Engineer: A tryptophan sits in a loop at the site we are looking at, on a YafO family toxin from a Proteus type II toxin-antitoxin system.

The target sequence is: MTQISIHPDIEYKTIANEYAHLLKLWKEDNILSNYLGSNGRWENNAKLCQSLISKIHIRMPLEPGWNKKIPQIQRKSNHYLVCCQHWLYPNRYQIIAIMSPNAHEIAKTSFLAVLEKRAEEFQNNF

The starting design, an 85-residue minibinder, is: MELTAFERRMLRRLARAMKSLKRELRRFRERERRGDGEITAADEQDYRESARFYREYRRLAARGADEALLFLLEKLRAAYARFEQ

Predicted starting complex, target first:
């Protein structure tokens, strides 16, 4: 059974639960919302990869979702849902950040260190 | 054993995590003994999985440090294989 938790200090806390629900449907039931897009890694950032941190492109609630005919890998946006899968328990995920509205610019800042810290806290919980 | 620099860093992190796991297992046993709050069937299942994992880690560590490290490395490599998919 897939378990999705939300980091307590997350940005956009009011909508984080909605994305947790969408993520659970995708991971558990393979039902992909048209608000969830491309799922990627920080391939050029070893520290984020070490903590199993991925980014999912998202549409924000007031935006239209992607056309369902657009393959997930092609759904790009400047808003990221940042999550990690637990290294020991593959059914456990945590949403550790919502990077919006300028995710590409935020990704060039010291906020990436916050992502690593949040993921470490999750990876050390059993 | 031969490790990448990446694997070596992660194994150090995982060794620290084993201390946290021991503490969490102890805290759960204390909650259970006191009857604190609601302990669900899912909570008990998570505890049993973690306790079984920790006991195996300790059993292997008693045979030798390398055996415990190989056990952690196997789990770590499986996690990265899933992440790379």
């Amino acid at each position: 059974m897939t378990q999705i938790s939300i980091h307590p200090d997350i940005e956009y806390k009011t909508i984080a639960n909605e994305y947790a629900h969408l993520l659970k449907l995708w991971k558990e039931d393979n039902i992909l919302s048209n608000y969830l897009g491309s799922n990627g890694r920080w391939e050029n950032n070893a520290k984020l990869c070490q903590s199993l941190i991925s980014k999912i492109h998202i549409r924000m609630p007031l935006e239209p979702g992607w056309n369902k005919k657009i393959p997930q890998i092609q759904r790009k946006s400047n808003h990221y849902l940042v999550c990690c899968q637990h290294w020991l328990y593959p059914n456990r995920y945590q949403i550790i950040a919502i990077m919006s509205p300028n995710a590409h610019e935020i990704a060039k800042t010291s906020f990436l260190a916050v992502l690593e810290k949040r993921a470490e806290e999750f990876q050390n919980n059993f | 054993m031969e490790l990448t620099a990446f694997e070596r860093r992660m194994l150090r992190r995982l060794a620290r995590a084993m201390k946290s796991l021991k503490r969490e297992l102890r805290r759960f046993r204390e909650r259970e003994r006191r009857g604190d709050g609601e302990i669900t069937a899912a909570d008990e299942q998570d505890y049993r999985e973690s306790a079984r994992f920790y006991r195996e880690y300790r059993r292997l560590a008693a045979r030798g440090a390398d055996e415990a490290l190989l056990f952690l490395l196997e789990k770590l490599r499986a996690a990265y294989a899933r992440f790379e998919q």

How do they meet?

Analyst: That tryptophan is the target's W87, and all three binder helices touch it. Helix 1 also reaches the target's Q50, E120 and terminal F126, helix 2 its L88, Y89 and R92, and helix 3 its R41, L52 and P90. Every structure and binding effect here is a computed judgment about a predicted interface, with nothing measured. Each variant is compared with the template, the best design so far.

Engineer: Would S50F make the binder better or worse?

Analyst: Worse, by prediction. The binder's S50, on helix 2, hydrogen bonds to target Y89. Phenylalanine lies against the target's Y89, R92 and F126 but cannot make that bond, so a small polar group may suit this spot better than a ring.

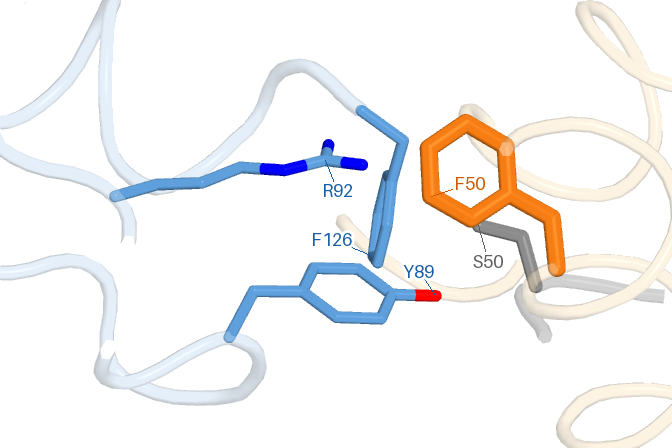
S50F beside target Y89, R92 and F126, with the old side chain gray, the new one orange and target residues blue. Here and below, any dashes link polar atoms that lie close in one sampled model; a bond that most other predictions lack is treated as absent in the text.

Engineer: How would R82H affect engagement with the target?

Analyst: It weakens the modelled engagement. On binder helix 3, R82 hydrogen bonds to the backbone of target W87 and rests against target P90. Histidine keeps the proline contact but bonds to target Q85 instead. Arginine's reach to the loop backbone probably matters.

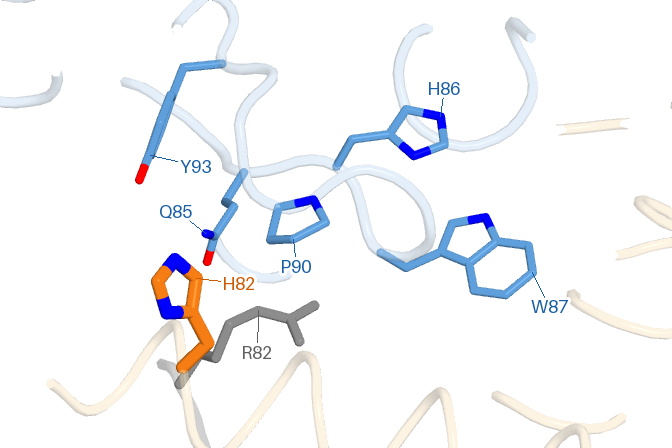
R82H with target Q85, W87 and P90.

Engineer: Does M18E make the binder stick better?

Analyst: No, predicted binding stays roughly where it was, and the template stands. M18, on binder helix 1, touches target W87, while glutamate finds no lasting partner. Either that contact is dispensable or new ones compensate, such as binder L14 against target F126.

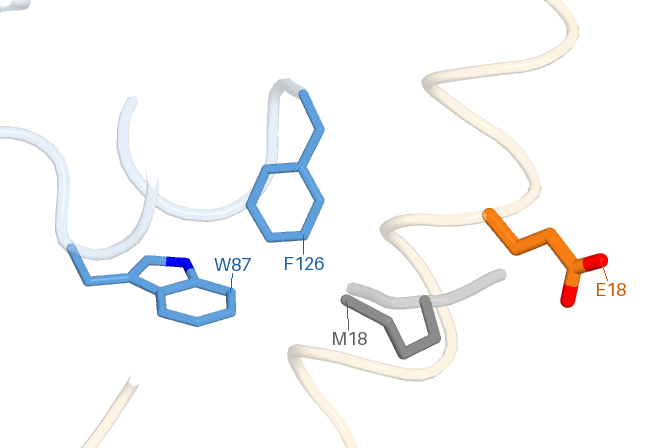
M18E with target W87 and F126.

Engineer: What happens to binding with E24R?

Analyst: Predicted binding increases greatly, and this variant becomes the template. E24, on binder helix 1, lies against target N125 and F126 and hydrogen bonds to the latter's backbone. Arginine only grazes that tail, but binder L14 and F53 now meet target F126, while binder M18 leaves target W87 and binder S50 loses its bond to target Y89. Arginine's own contacts don't explain the gain. Possibly a positive charge suits the carboxylate ending the target chain better than a negative one.

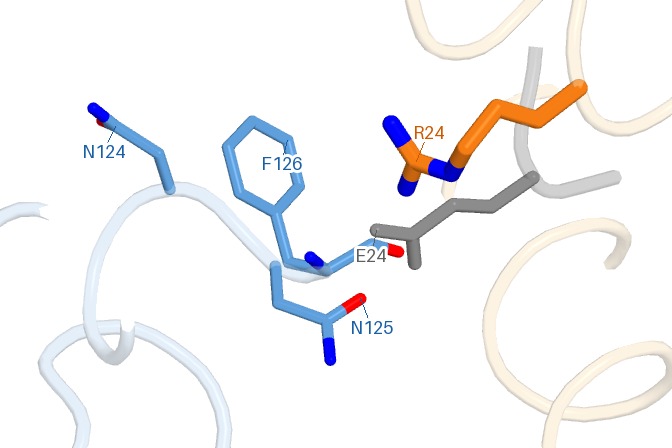
E24R with target N124, N125 and F126.

Engineer: If we add E84L, do we lose affinity?

Analyst: Yes, predicted affinity falls. In this template the binder's E84, near the end of helix 3, hydrogen bonds through its backbone to target R41. Leucine only brushes target R41 and C49, and the binder shifts, losing the salt bridge from its E49 to target R92. An acid near the target's R41 may help hold the orientation.

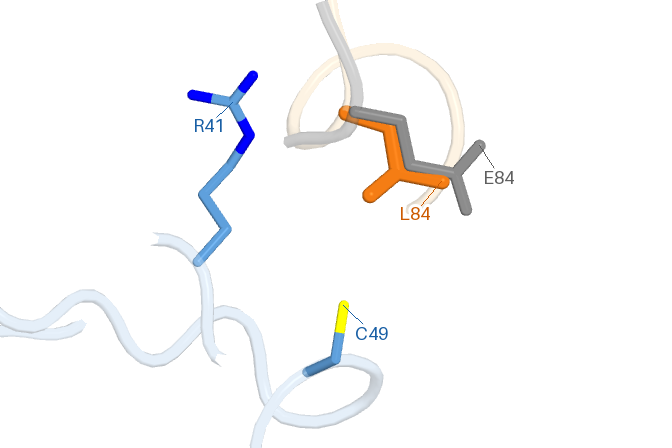
E84L with target R41 and C49.

Engineer: Would swapping the template for the F6Y variant improve things?

Analyst: No, it is a large predicted setback. F6, on binder helix 1, leans on target Q50. Tyrosine keeps that contact, hydrogen bonds to the same residue's backbone and touches target S51. These added contacts leave the loss unexplained.

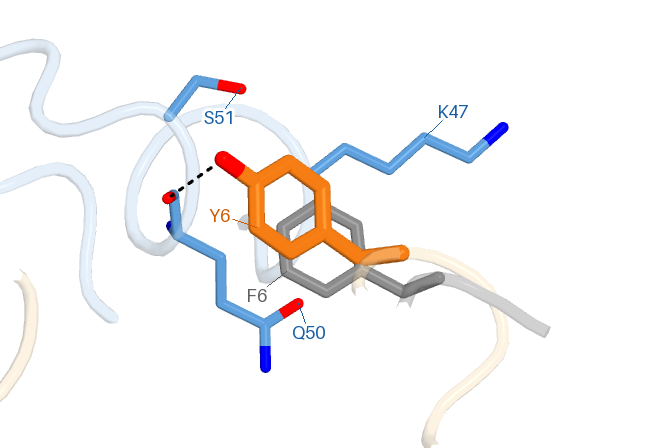
F6Y with target K47, Q50 and S51, the old binder laid onto the new pose.

Engineer: Hypothetically, is binding worse or better with Y80R?

Analyst: Far worse, as computed. Y80, on binder helix 3, lies across target Q50 and L52 and hydrogen bonds to the Q50 backbone. Arginine still touches the glutamine but loses both the bond and the leucine. Tyrosine seems to fit because it offers a nonpolar face and a well-placed hydroxyl together.

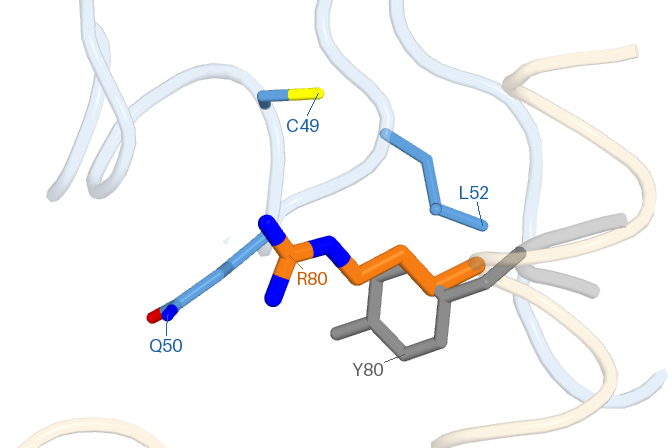
Y80R with target C49, Q50 and L52.

Engineer: What does S50A do to engagement?

Analyst: It weakens it in the prediction. In the current template, binder S50 hydrogen bonds to the backbone of target F126. Alanine has no hydroxyl and only skims target Y89. Both a small and a large nonpolar replacement fare worse, which suggests that hydrogen bonding is what serine contributes.

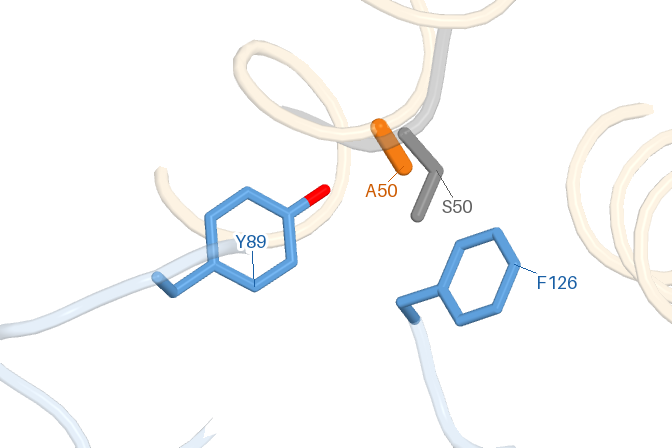
S50A with target Y89 and F126.

Engineer: In your view, does R82S help the binder stick?

Analyst: No, it makes predicted binding far worse. The binder's R82 reaches target P90 and the W87 backbone, whereas with serine the complex cannot be placed reliably, so there are no new contacts to interpret. As with histidine, a shorter side chain may fail to hold that loop.

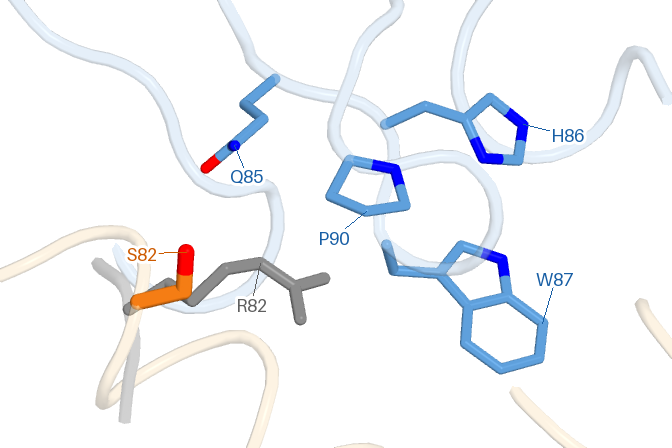
R82S with target Q85, W87 and P90.

Engineer: Suppose we introduce D46N. What happens?

Analyst: Modelled binding increases, and D46N joins E24R in the template. D46, on binder helix 2, forms a salt bridge with target R92. Asparagine hydrogen bonds to that arginine and also nestles against it. A neutral amide may cost less to withdraw from water, and binder E49 already offers the arginine a countercharge.

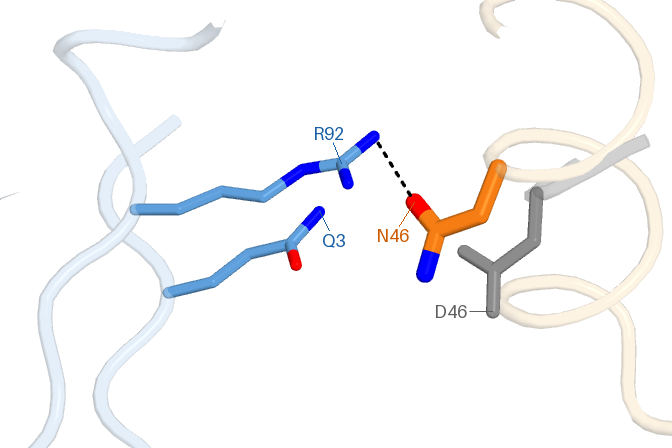
D46N with target Q3 and R92.

Engineer: Does L14V cost us affinity?

Analyst: No, predicted affinity is kept, though without a gain the template retains leucine. On binder helix 1, either side chain touches target W87 and F126. The smaller hydrophobic group apparently serves those rings about as well.

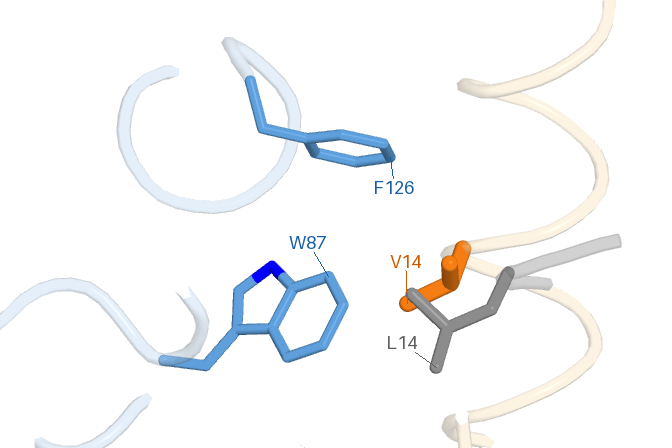
L14V with target W87 and F126.

Engineer: Would the A79L variant improve on the template?

Analyst: No, the prediction is a severe setback. A79, on binder helix 3, sits directly against target W87, and leucine yields no trustworthy arrangement of the complex. The likely reading is that a methyl group fits here and a bulky branched chain does not.

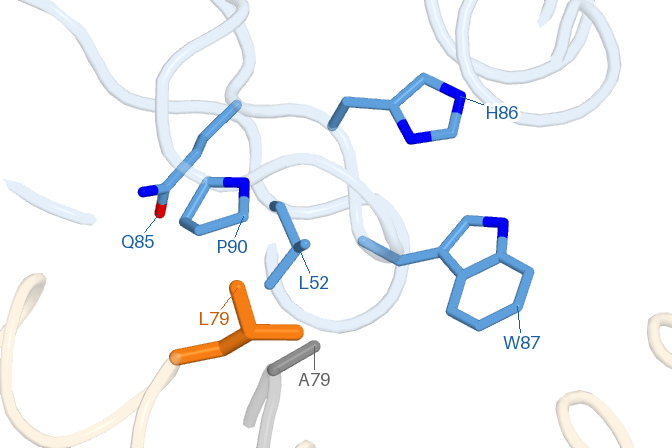
A79L with target L52, Q85, W87 and P90.

Engineer: Would E84D make binding worse or better?

Analyst: Neither, by prediction, so the template keeps E84. That binder glutamate now forms a salt bridge with target R41, and aspartate preserves it. Taken with the leucine variant, this suggests that charge matters more than length here.

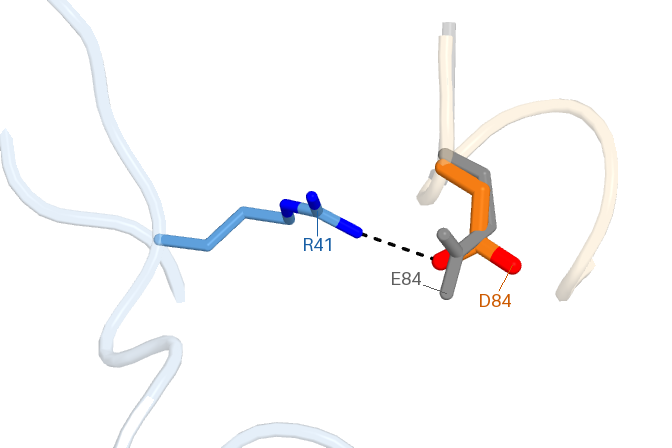
E84D with target R41.

Engineer: How does engagement respond to F83K?

Analyst: Predicted engagement weakens sharply. F83, on binder helix 3, tucks among the target's R41, C49, L52 and I53. Lysine keeps only the leucine contact, and binder R82 loses its bond to target W87. A flexible, charged chain probably cannot replace a ring on this largely nonpolar patch, particularly beside an arginine.

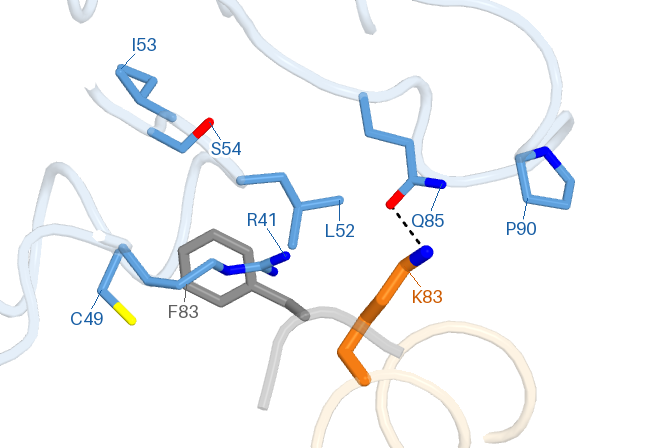
F83K with target R41, C49, L52 and I53.

Engineer: Does the binder hold on better with F53L?

Analyst: No, computed binding gets worse. F53, on binder helix 2, spans target L88 and F126. Leucine keeps the first but trades the second for target Y89. Binder S50 also switches its bond from target F126 to Y89, and binder E84 loses its salt bridge. A looser hold on the target's tail may contribute.

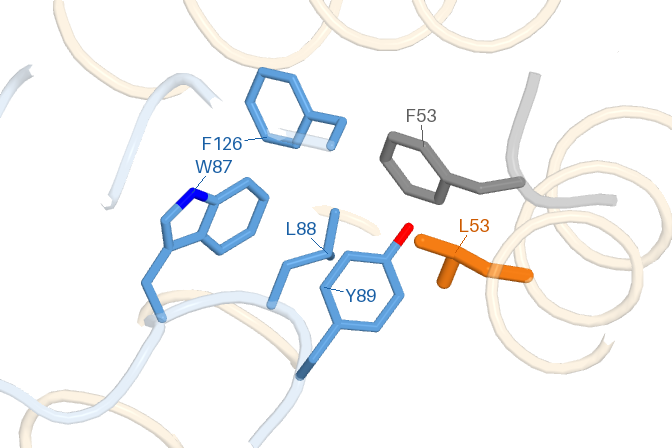
F53L with target L88, Y89 and F126.

Engineer: What becomes of binding if we introduce A79M?

Analyst: It is predicted to decrease steeply. The binder's alanine touches only target W87, while methionine also reaches target Q85 and P90. However, binder R82 loses its bond to the loop, and binder F83 leaves target C49 and I53. Extra bulk seems to displace the neighbours, which would fit the leucine result too.

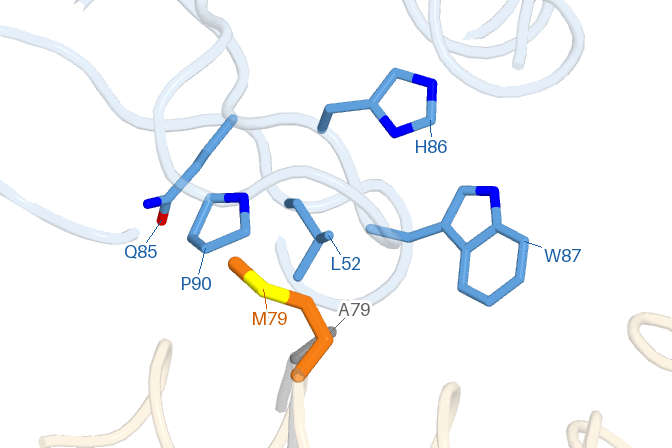
A79M with target Q85, W87 and P90.

Engineer: If we make M18V, does affinity drop?

Analyst: No, expected affinity holds, and the template is unchanged. Binder M18 now rests against target F126, and valine does likewise. Given the earlier glutamate variant, this position looks tolerant.

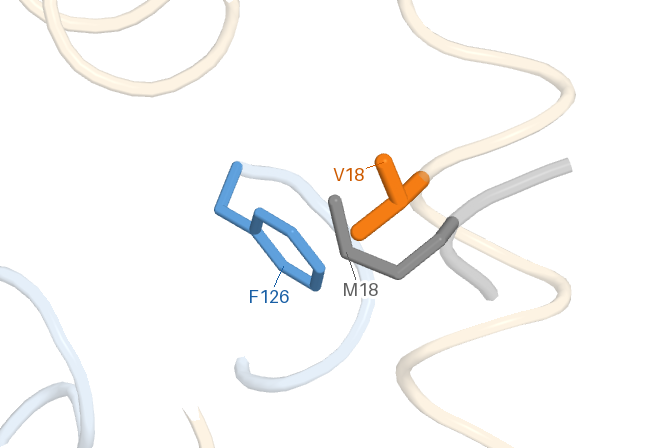
M18V with target F126.

Engineer: Is trading the template for the F53M variant an improvement?

Analyst: No, it is a predicted setback. Methionine touches target L88 and F126 just as binder F53 does, so the contacts alone don't account for it. Since leucine also falls short, the flat, rigid aromatic ring may be what counts.

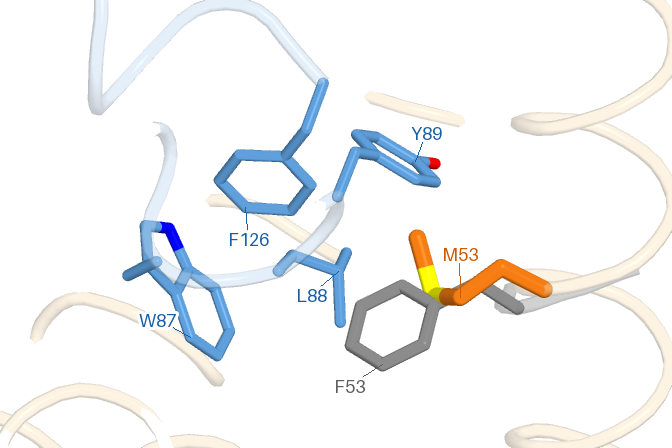
F53M with target L88, Y89 and F126.

Engineer: Would R24V leave the binder better or worse off?

Analyst: Far worse in predicted binding. Binder R24 only skirts target N124, N125 and F126, and valine just brushes the last of these. Binder M18 and F53 both lose target F126. Arginine outdoes both glutamate and valine, so its charge or length may help keep the target's tail in place.

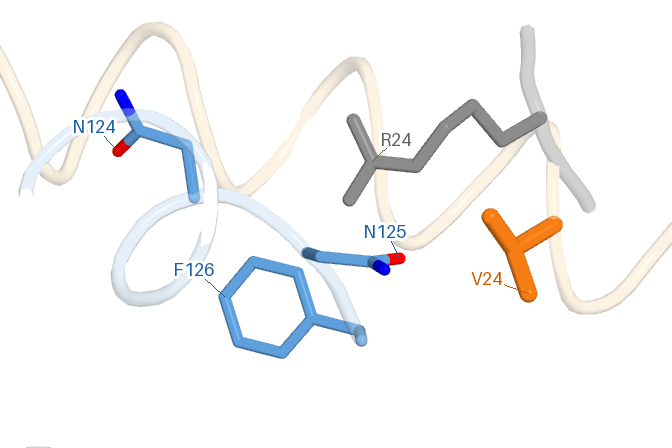
R24V with target N124, N125 and F126.

Engineer: Which design comes out best overall?

Analyst: E24R+D46N, which is predicted to bind far better than the starting design, with a confidently modelled interface.

Its sequence is: MELTAFERRMLRRLARAMKSLKRRLRRFRERERRGDGEITAADEQNYRESARFYREYRRLAARGADEALLFLLEKLRAAYARFEQ

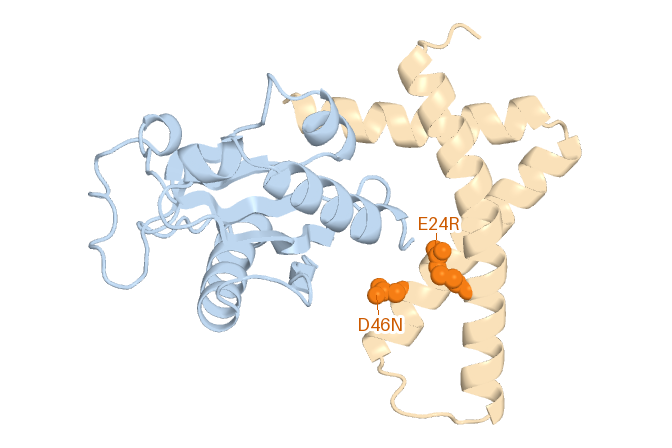
The final complex, with the target pale blue, the binder pale orange and the side chains of E24R+D46N as orange spheres.

Engineer: So what does this target want from a binder?

Analyst: The predictions favor a close fit of binder helix 3 against the target's W87 loop and the patch around its L52. On the binder, that means a small A79, a tyrosine at 80 to cover target L52 and bond to the Q50 backbone, a long R82 to reach the loop backbone, and an aromatic F83. An acid of either length at binder position 84 suits target R41.

They also favor surrounding the target's terminal F126, with binder F53 against it, binder S50 bonding to its backbone and binder R24 nearby. Neutral asparagine at binder position 46 is preferred to aspartate opposite target R92, and phenylalanine at position 6 to tyrosine opposite target Q50. Binder positions 14 and 18 tolerate the changes tried.

The predictions argue against bulk at binder position 79, positive charges replacing the rings at 80 and 83, a shorter side chain at 82, a nonaromatic one at 53, and nonpolar replacements at 24, 50 or 84. Extra contacts alone are a poor guide, since S50F, F6Y and A79M each touch more of the target at the changed position and all lower predicted binding.